# Side-chain variants of a nanobody against flagellar assembly factor FliW

Target, FliW from Eubacteriales: MNIYTKYFGNIKIDPRKIITFPKGIPAFEKSKQYVLLEIEENDNFQCLQSIENVEVAFFLIVPWNFFPDYELNIPQEDLKELKITKIEQVALYNIVSISENLQKMTANLLAPIVINQETLQGKQVILHQENYHTKHPLLFDEKKEEV

Starting nanobody (VHH): EVQLVESGGGLVQPGGSLRLSCAASGRDSLFNYAAWYRQAPGKGRELVAGIRSLGITKYADSVKGRFTISRDNAKNTLYLQMNSLRPEDTAVYYCAAKSLELEGGRIRFLGPPDYWGQGTLVTVSS

The predicted pose of the binder on its target:
């Protein structure tokens, strides 16, 4: 299956890896099907690309690479909606915002992207923890390797 | 509490194949973020292959197309399939993982950022 992407041109994807967001992502509710793309130049980041709209794409991080103390209390209704009962089902990412100055990247820790990797269904979940906000500065460690 | 045990190393001729396994114990959910590293004599440790959520993988350039990382969540086991082996692949291979927990809807990072196995020696020699 070929798709156009915001940052990577025309690429071939495996339709079995399409992630469905049944309710979309807030402010982008009409885009419900996404693919997760690797960024070879920087493996700290992934790109969540809508297959329905080339202009809808999000940069993602794995939060513990930048925020090792990040702890989430996912509401039970969201876990039930995603059919999550065990940790190996969970794929977890946070959207990053890039300002005009690329040294001022921020992560949305209030509203993670939660995906059940067995069903390939995802949701942007809003946490009820007052210490998390939508713009947490990223702190880079030059020597830190990621898994 | 978490233990990683590698197996499957040995002596193989150039062009041969080996499959490494890493069995985890003490926790059921090691596979969200896992990797294989190697260390040749007199050299630093280097990443060989990593696997993350949704099966996202990465490989060192020197092994792309020859090595495949995979996991089996039911067996709590990480694998490295190594094909077309070269003398330069001779090293001690280590598995490493980061651990997460789901308890009552809570997800948090548990323990040290990296757990390491003891290593398994791979020797590629004619």
């Amino acid at each position: 299956m070929n798709i156009y992407t915001k940052y990577f041109g025309n690429i071939k994807i495996d339709p079995r890896k399409i992630i469905t967001f049944p309710k979309g992502i807030p402010a982008f509710e009409k885009s419900k099907q996404y693919v997760l793309l690797e960024i070879e130049e920087n493996d700290n980041f992934q790109c969540l690309q809508s297959i329905e709209n080339v202009e809808v794409a999000f940069f993602l991080i794995v939060p513990w690479n930048f925020f090792p103390d990040y702890e989430l209390n996912i509401p039970q209704e969201d876990l039930k909606e995603l059919k999550i009962t065990k940790i190996e089902q969970v794929a977890l990412y946070n959207i990053v915002s890039i300002s005009e100055n690329l040294q001022k990247m921020t992560a949305n820790l209030l509203a993670p992207i939660v995906i059940n990797q067995e069903t390939l269904q995802g949701k942007q979940v809003i946490l009820h923890q007052e210490n998390y906000h939508t713009k947490h500065p990223l702190l880079f460690d030059e020597k830190k390797e990621e898994v | 509490e978490v233990q990683l045990v590698e197996s499957g190393g040995g002596l193989v001729q150039p062009g041969g194949s080996l499959r490494l396994s890493c069995a985890a114990s003490g926790r059921d959910s090691l596979f969200n973020y896992a990797a294989w590293y190697r260390q040749a004599p007199g050299k630093g440790r280097e990443l060989v292959a990593g696997i993350r959520s949704l099966g996202i993988t990465k490989y060192a350039d020197s092994v792309k197309g020859r090595f495949t990382i995979s996991r089996d969540n039911a067996k709590n086991t990480l694998y490295l399939q190594m094909n077309s082996l070269r003398p330069e692949d001779t090293a001690v291979y280590y598995c490493a993982a980061k651990s997460l927990e789901l308890e009552g809807g809570r997800i948090r990072f548990l323990g040290p950022p990296d757990y390491w196995g003891q290593g398994t020696l791979v020797t590629v020699s004619s």

The site on FliW includes a hydrophobic patch of strand residues (Leu36, Ala91, Tyr93 and Ile115), met by the binder's CDR2, and a second patch around the helical residues Trp64 and Ile87, covered by CDR3. Acidic target residues, among them Glu38, Asp43, Glu71, Glu88 and Glu146 of the C-terminal tail, also line the site. Numbering is sequential along each chain and follows no antibody scheme.

All structures described here, and every gain, loss or lack of change in binding, are computed rather than measured. Each step is compared with the working design, the best variant up to that point.

## The CDR2 face and CDR3 position 102

The first step, Leu54Val in CDR2, is predicted to weaken binding. The leucine lies against target Leu36, Ala91, Tyr93, Ile115 and Gln117, and its backbone hydrogen-bonds to Gln117. The valine variant cannot be placed reliably, but a shorter, β-branched side chain plausibly covers less of this patch.

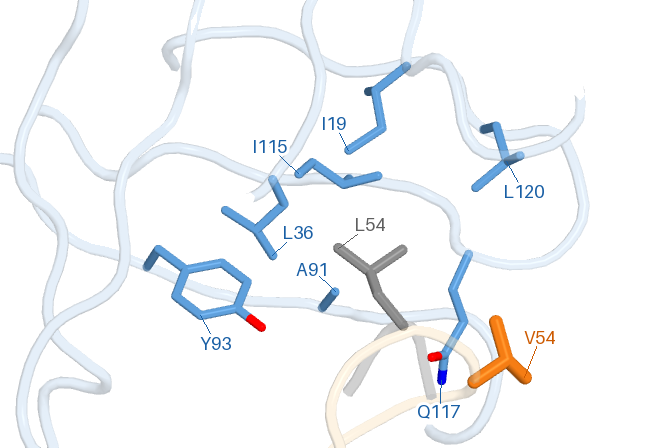
Leu54Val laid onto the earlier pose, with the old side chain in gray, the new one in orange and target residues, including Leu36, Ala91, Tyr93 and Ile115, in blue. These views use one predicted model apiece and draw its polar contacts as dashes; a bond that most other predictions lack is treated as absent in the text.

With Lys58Ile + Leu102Ile, predicted affinity decreases sharply. In CDR2, Lys58 forms a salt bridge with target Asp43 and a hydrogen bond to the Glu146 backbone, while Leu102 in CDR3 rests on target Lys86 and Ile87. Isoleucine cannot supply the lysine's polar bonds, and at 102 it moves the branch point toward the backbone. The variant's binding geometry is uncertain, and either swap could be responsible.

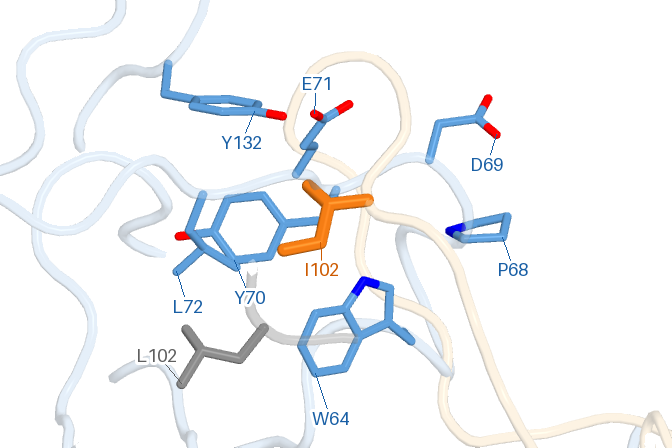
Leu102Ile laid onto the earlier pose, with target residues including Trp64, Tyr70, Glu71 and Leu72.

Arg52Ser, in CDR2, makes the modelled interaction much weaker. The arginine hydrogen-bonds to the backbone of target Asp43 and touches Val147 at the end of the tail. No dependable complex emerges with serine, which is probably too short to reach either partner.

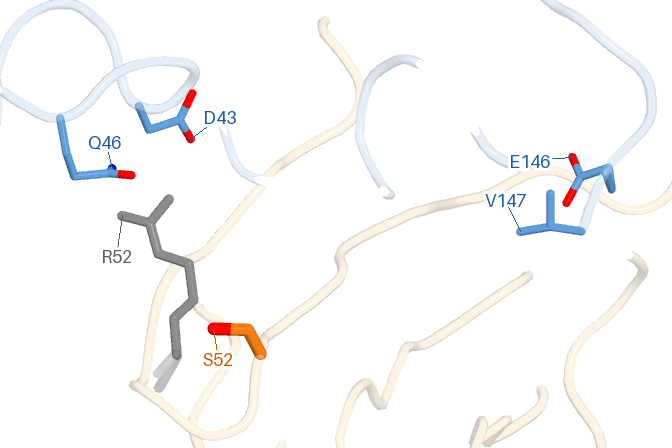
Arg52Ser with target Asp43, Gln46, Glu146 and Val147.

## CDR3 and CDR1 around target Trp64 and Glu71

Phe109Arg, in CDR3, is predicted to strengthen binding greatly. The phenylalanine contacts only target Trp64. Arginine keeps that contact, reaches Pro68, hydrogen-bonds to its backbone and forms a salt bridge with Asp69. Elsewhere, binder Asn32 and Tyr33 gain hydrogen bonds to the target backbone at Ile87 and Leu92, and binder Lys98 meets Trp64. Arginine seems to suit this spot because its long stem can lie against an aromatic ring while its charged tip engages acidic surroundings. This variant becomes the working design.

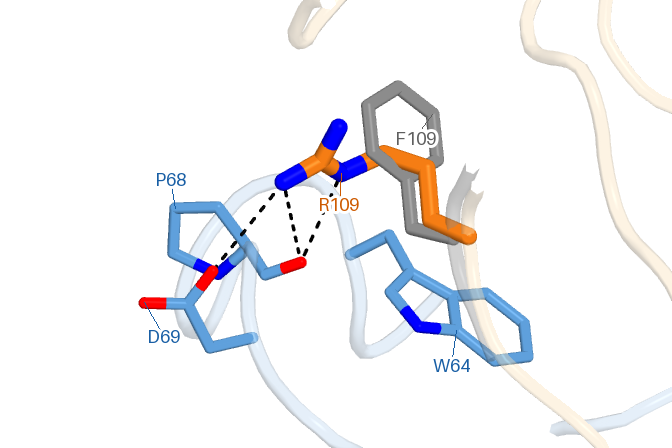
Phe109Arg with target Trp64, Pro68 and Asp69.

Arg106Ile, in the same loop, leaves predicted affinity about the same and is not kept. The salt bridge to target Glu71 disappears, and isoleucine lies against Glu71 and Asn73. Either the charge pair contributes little or the new packing offsets its loss.

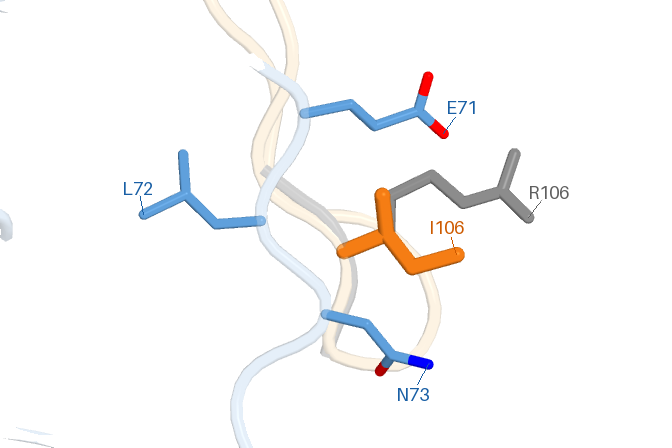
Arg106Ile with target Glu71, Leu72 and Asn73.

After Tyr33Gly + Leu100Ile, the modelled interaction gets weaker. Tyr33 in CDR1 covers target Val62 and bonds to the Leu92 backbone, whereas glycine makes no lasting contact. In CDR3, Ile100 touches target Trp64 and Ile87 just as leucine does. Binder Ser29 and Asn32 also lose hydrogen bonds. Removal of the tyrosine is a plausible cause, although this step does not separate the swaps.

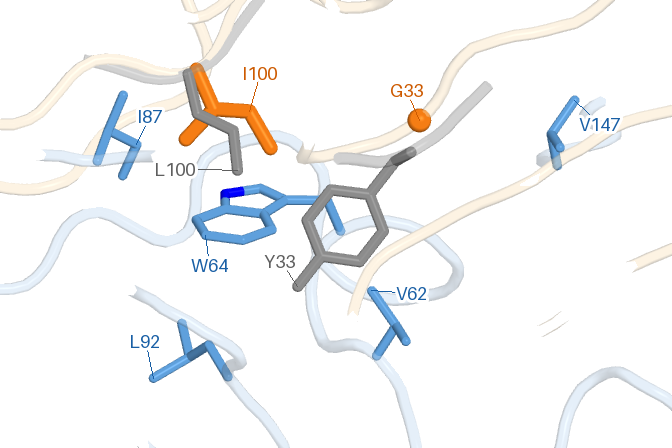
Tyr33Gly + Leu100Ile with target Val62, Trp64, Ile87, Leu92 and Val147.

The CDR3 pair Leu100Ile + Arg106Gln has no appreciable effect on predicted binding and is not carried forward. Position 100 retains its partners, and Gln106 trades the salt bridge with target Glu71 for a hydrogen bond to Asn73. Other contacts shift in both directions. A positive charge at 106 again appears dispensable.

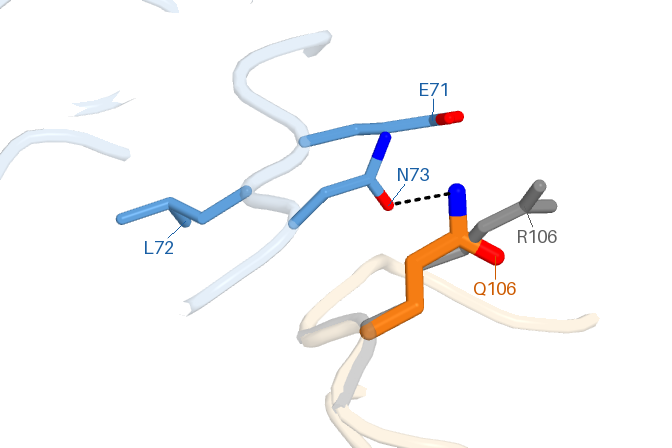
Arg106Gln with target Glu71, Leu72 and Asn73.

With Leu100Trp, the modelled interaction is essentially unchanged, so leucine stays. The much larger indole meets the same target residues, Trp64 and Ile87. Position 100 seems to accept hydrophobic side chains of different sizes without rewarding extra bulk.

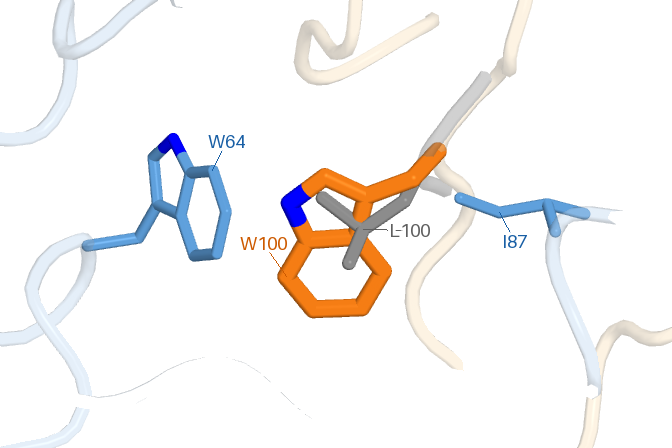
Leu100Trp with target Trp64 and Ile87.

## The strand patch and the surface around target Ile87

Ile56Met, in CDR2, leaves predicted affinity level and is not adopted. Isoleucine sits against target Leu36 and Glu38, and the more flexible methionine also reaches Leu37. Both side chains apparently cover this stretch adequately.

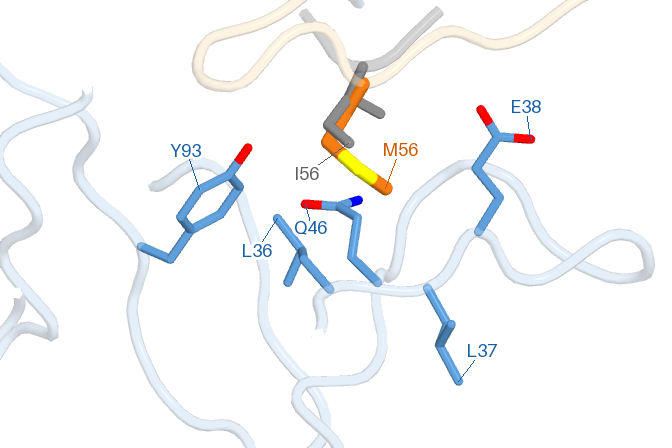
Ile56Met with target Leu36, Leu37, Glu38, Gln46 and Tyr93.

Asn32Ile + Leu54Gln is predicted to weaken binding severely. In CDR1, isoleucine lacks the amide that Asn32 can use to bond to the backbone of target Ile87. In CDR2, glutamine puts a polar group where leucine meets target Ala91, Ile115 and Gln117. Both are plausible mismatches, but the variant has no well-defined placement and their shares of the loss are unknown.

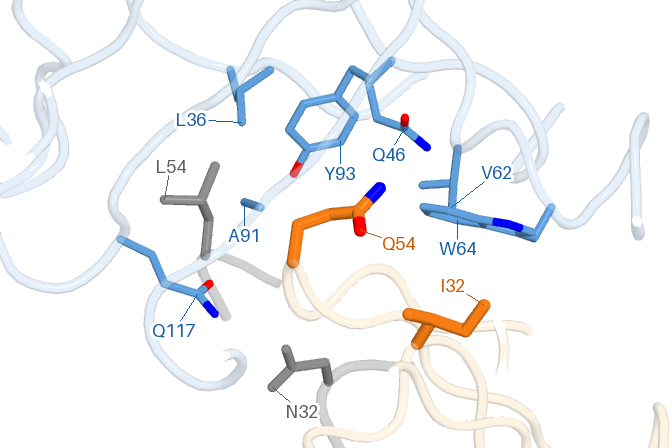
Asn32Ile + Leu54Gln with target residues including Leu36, Trp64, Ala91, Tyr93 and Gln117.

Ile107Val, in CDR3, makes little difference to the modelled interaction, and isoleucine is retained. Valine keeps the contacts with target Trp64 and Leu72 and the main-chain hydrogen bond to Leu72, but no longer reaches Ile74, Ile87 or Val90. The retained contacts may be the important ones, or new hydrogen bonds from binder Asn32 and Gly104 to target Gln117 and Gln76 may compensate.

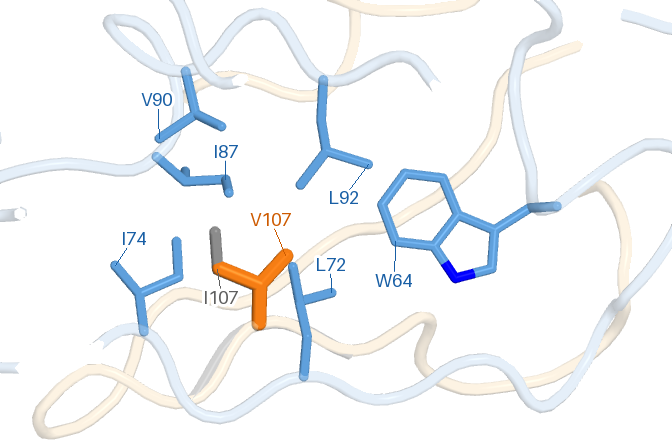
Ile107Val with target Trp64, Leu72, Ile74, Ile87, Val90 and Leu92.

For Leu102Pro, predicted affinity decreases steeply. This CDR3 leucine lies across target Thr85, Lys86 and Ile87, and the proline variant yields no trustworthy complex. Proline offers less reach, restricts the backbone and removes its amide hydrogen, so it may disturb both the packing and the shape of the loop.

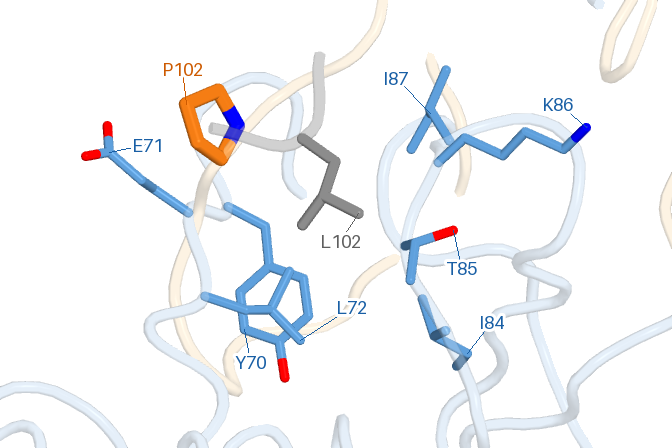
Leu102Pro laid onto the earlier pose, with target residues including Ile84, Thr85, Lys86 and Ile87.

With Phe31Ala + Leu100Ile, predicted affinity increases. Phe31 in CDR1 has no persistent partner, whereas alanine sits against target Glu88 and its backbone hydrogen-bonds to Gln117. Ile100 keeps the contacts with target Trp64 and Ile87. Binder Arg52 and framework Leu47 gain contacts with the target's tail, while binder Ser29 lets go of Glu88 and Lys98 leaves Trp64. A small residue at 31 may let CDR1 settle closer, but neither swap is tested alone, so the gain belongs to the pair. Both enter the working design.

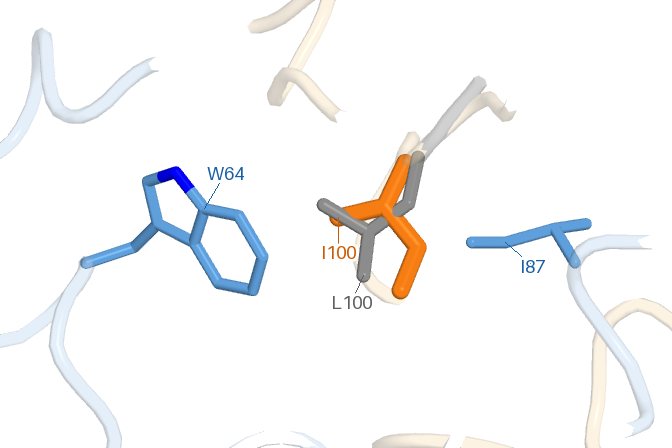
Leu100Ile with target Trp64 and Ile87.

Leu54Phe makes the modelled interaction far weaker. The ring keeps the leucine's partners on the strand patch and adds target Ile19, Tyr93 and Leu120. However, binder Ala31, Tyr33 and Arg52 lose hydrogen bonds to target Gln117, Leu92 and Gln46, respectively, and binder Asp28 comes close to the like-charged target Glu88. The bulkier ring probably shifts the neighbouring loops, so that broader contact at one position costs the interface as a whole.

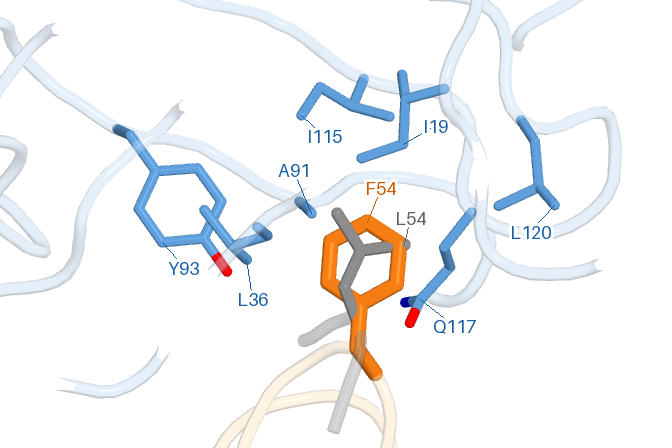
Leu54Phe with target Ile19, Leu36, Ala91, Tyr93, Ile115, Gln117 and Leu120.

## Backbone contacts and the target's C-terminal tail

Ser53Gly + Gly105Gln is predicted to weaken binding. In CDR2, glycine preserves the backbone hydrogen bond to target Tyr93 but gives up the serine's bond to the Val90 backbone and its contact with Ala91. In CDR3, Gln105 keeps the main-chain pairing with target Ile74, bonds to that backbone through its side chain too, and touches Gln76 and Leu79. The cost could come from losing the serine or from replacing a glycine that allows CDR3 to turn.

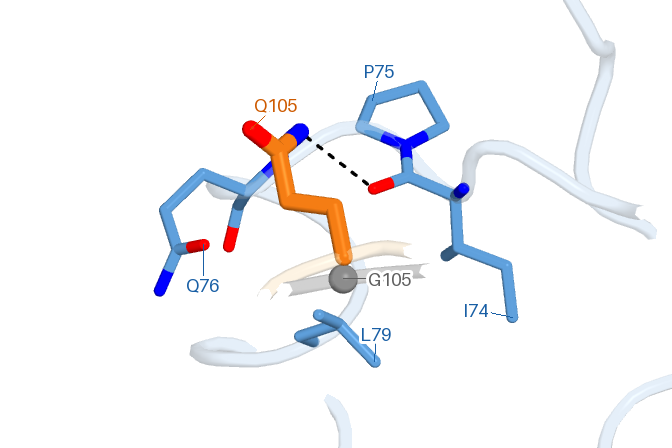
Gly105Gln with target Ile74, Pro75, Gln76 and Leu79.

Thr57His + Lys98Trp brings a large decrease in predicted affinity. His57 in CDR2 preserves the threonine's hydrogen bonds to target Glu38. In CDR3, Trp98 still touches target Val147 but lacks the lysine's hydrogen bond to Asn65 and salt bridge with Glu146. Binder Arg109, which pairs with Glu146 in the working design, loses that bridge as well. These changes suggest a looser hold on the acidic tail, though the histidine may also contribute.

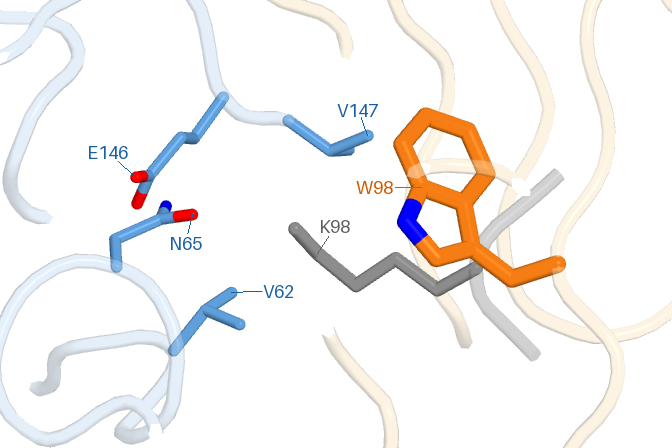
Lys98Trp with target Val62, Asn65, Glu146 and Val147.

Following Tyr59Arg + Lys98Val, the modelled interaction gets weaker. Tyr59 in CDR2 only grazes target Asp43, and arginine finds no stable partner. Val98 keeps the contact with target Val147, but the bonds to Asn65 and Glu146 vanish, along with the bridge from binder Arg109. The recurring pattern is consistent with a preference for positive charge at 98, although both replacements come with a second swap.

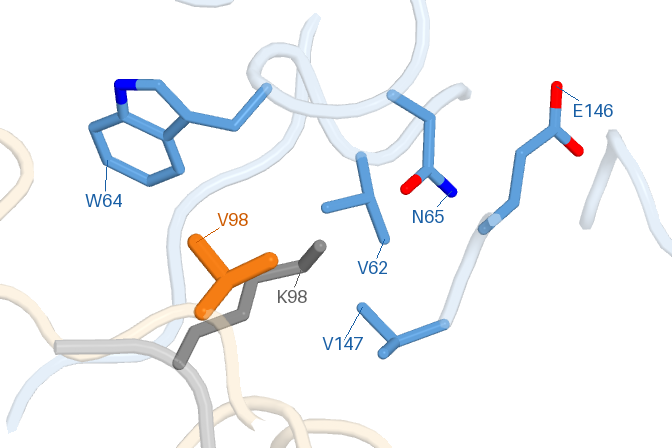
Lys98Val with target Val62, Trp64, Asn65, Glu146 and Val147.

## The whole interface

The best design overall carries Phe31Ala + Leu100Ile + Phe109Arg. Its interface is modelled with confidence, and it is predicted to bind much more strongly than the starting nanobody.

Final sequence: EVQLVESGGGLVQPGGSLRLSCAASGRDSLANYAAWYRQAPGKGRELVAGIRSLGITKYADSVKGRFTISRDNAKNTLYLQMNSLRPEDTAVYYCAAKSIELEGGRIRRLGPPDYWGQGTLVTVSS

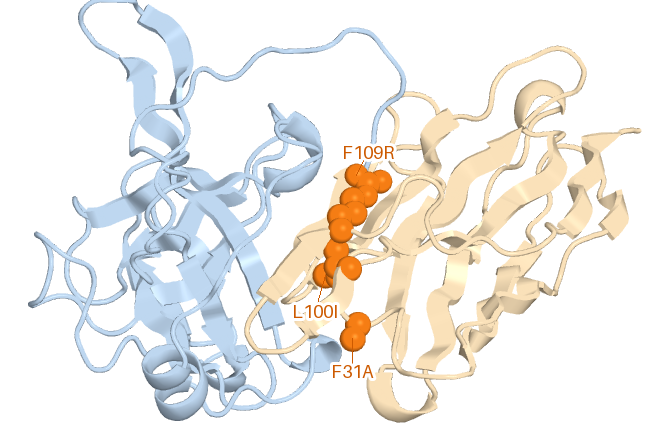
The final complex, with FliW in pale blue, the nanobody in pale orange and the side chains of Phe31Ala + Leu100Ile + Phe109Arg as orange spheres.

On the strand patch of FliW, the predictions favor a medium-sized aliphatic side chain at binder position 54, where leucine outperforms both the smaller valine and the larger phenylalanine. Beside it, they favor the long reach of Arg52 toward the target's Asp43 and tail. In CDR3, the clearest preference is for arginine over phenylalanine at 109, where it can lie against target Trp64 and pair with an acidic residue, Asp69 or Glu146 depending on the model. Binder Leu102 covers target Lys86 and Ile87.

Paired swaps give more tentative support to a small residue at binder position 31, a positive Lys58 and Lys98, a flexible Gly105, and Asn32, Tyr33 and Ser53 for hydrogen bonds to the target backbone. Positions 56, 100 and 107 tolerate the hydrophobic alternatives tried, and 106 does not need its charge. The predictions argue against shrinking or enlarging Leu54, shortening Arg52 or placing proline at 102 and, less firmly, against replacing the lysines that face the target's acidic residues with hydrophobic side chains.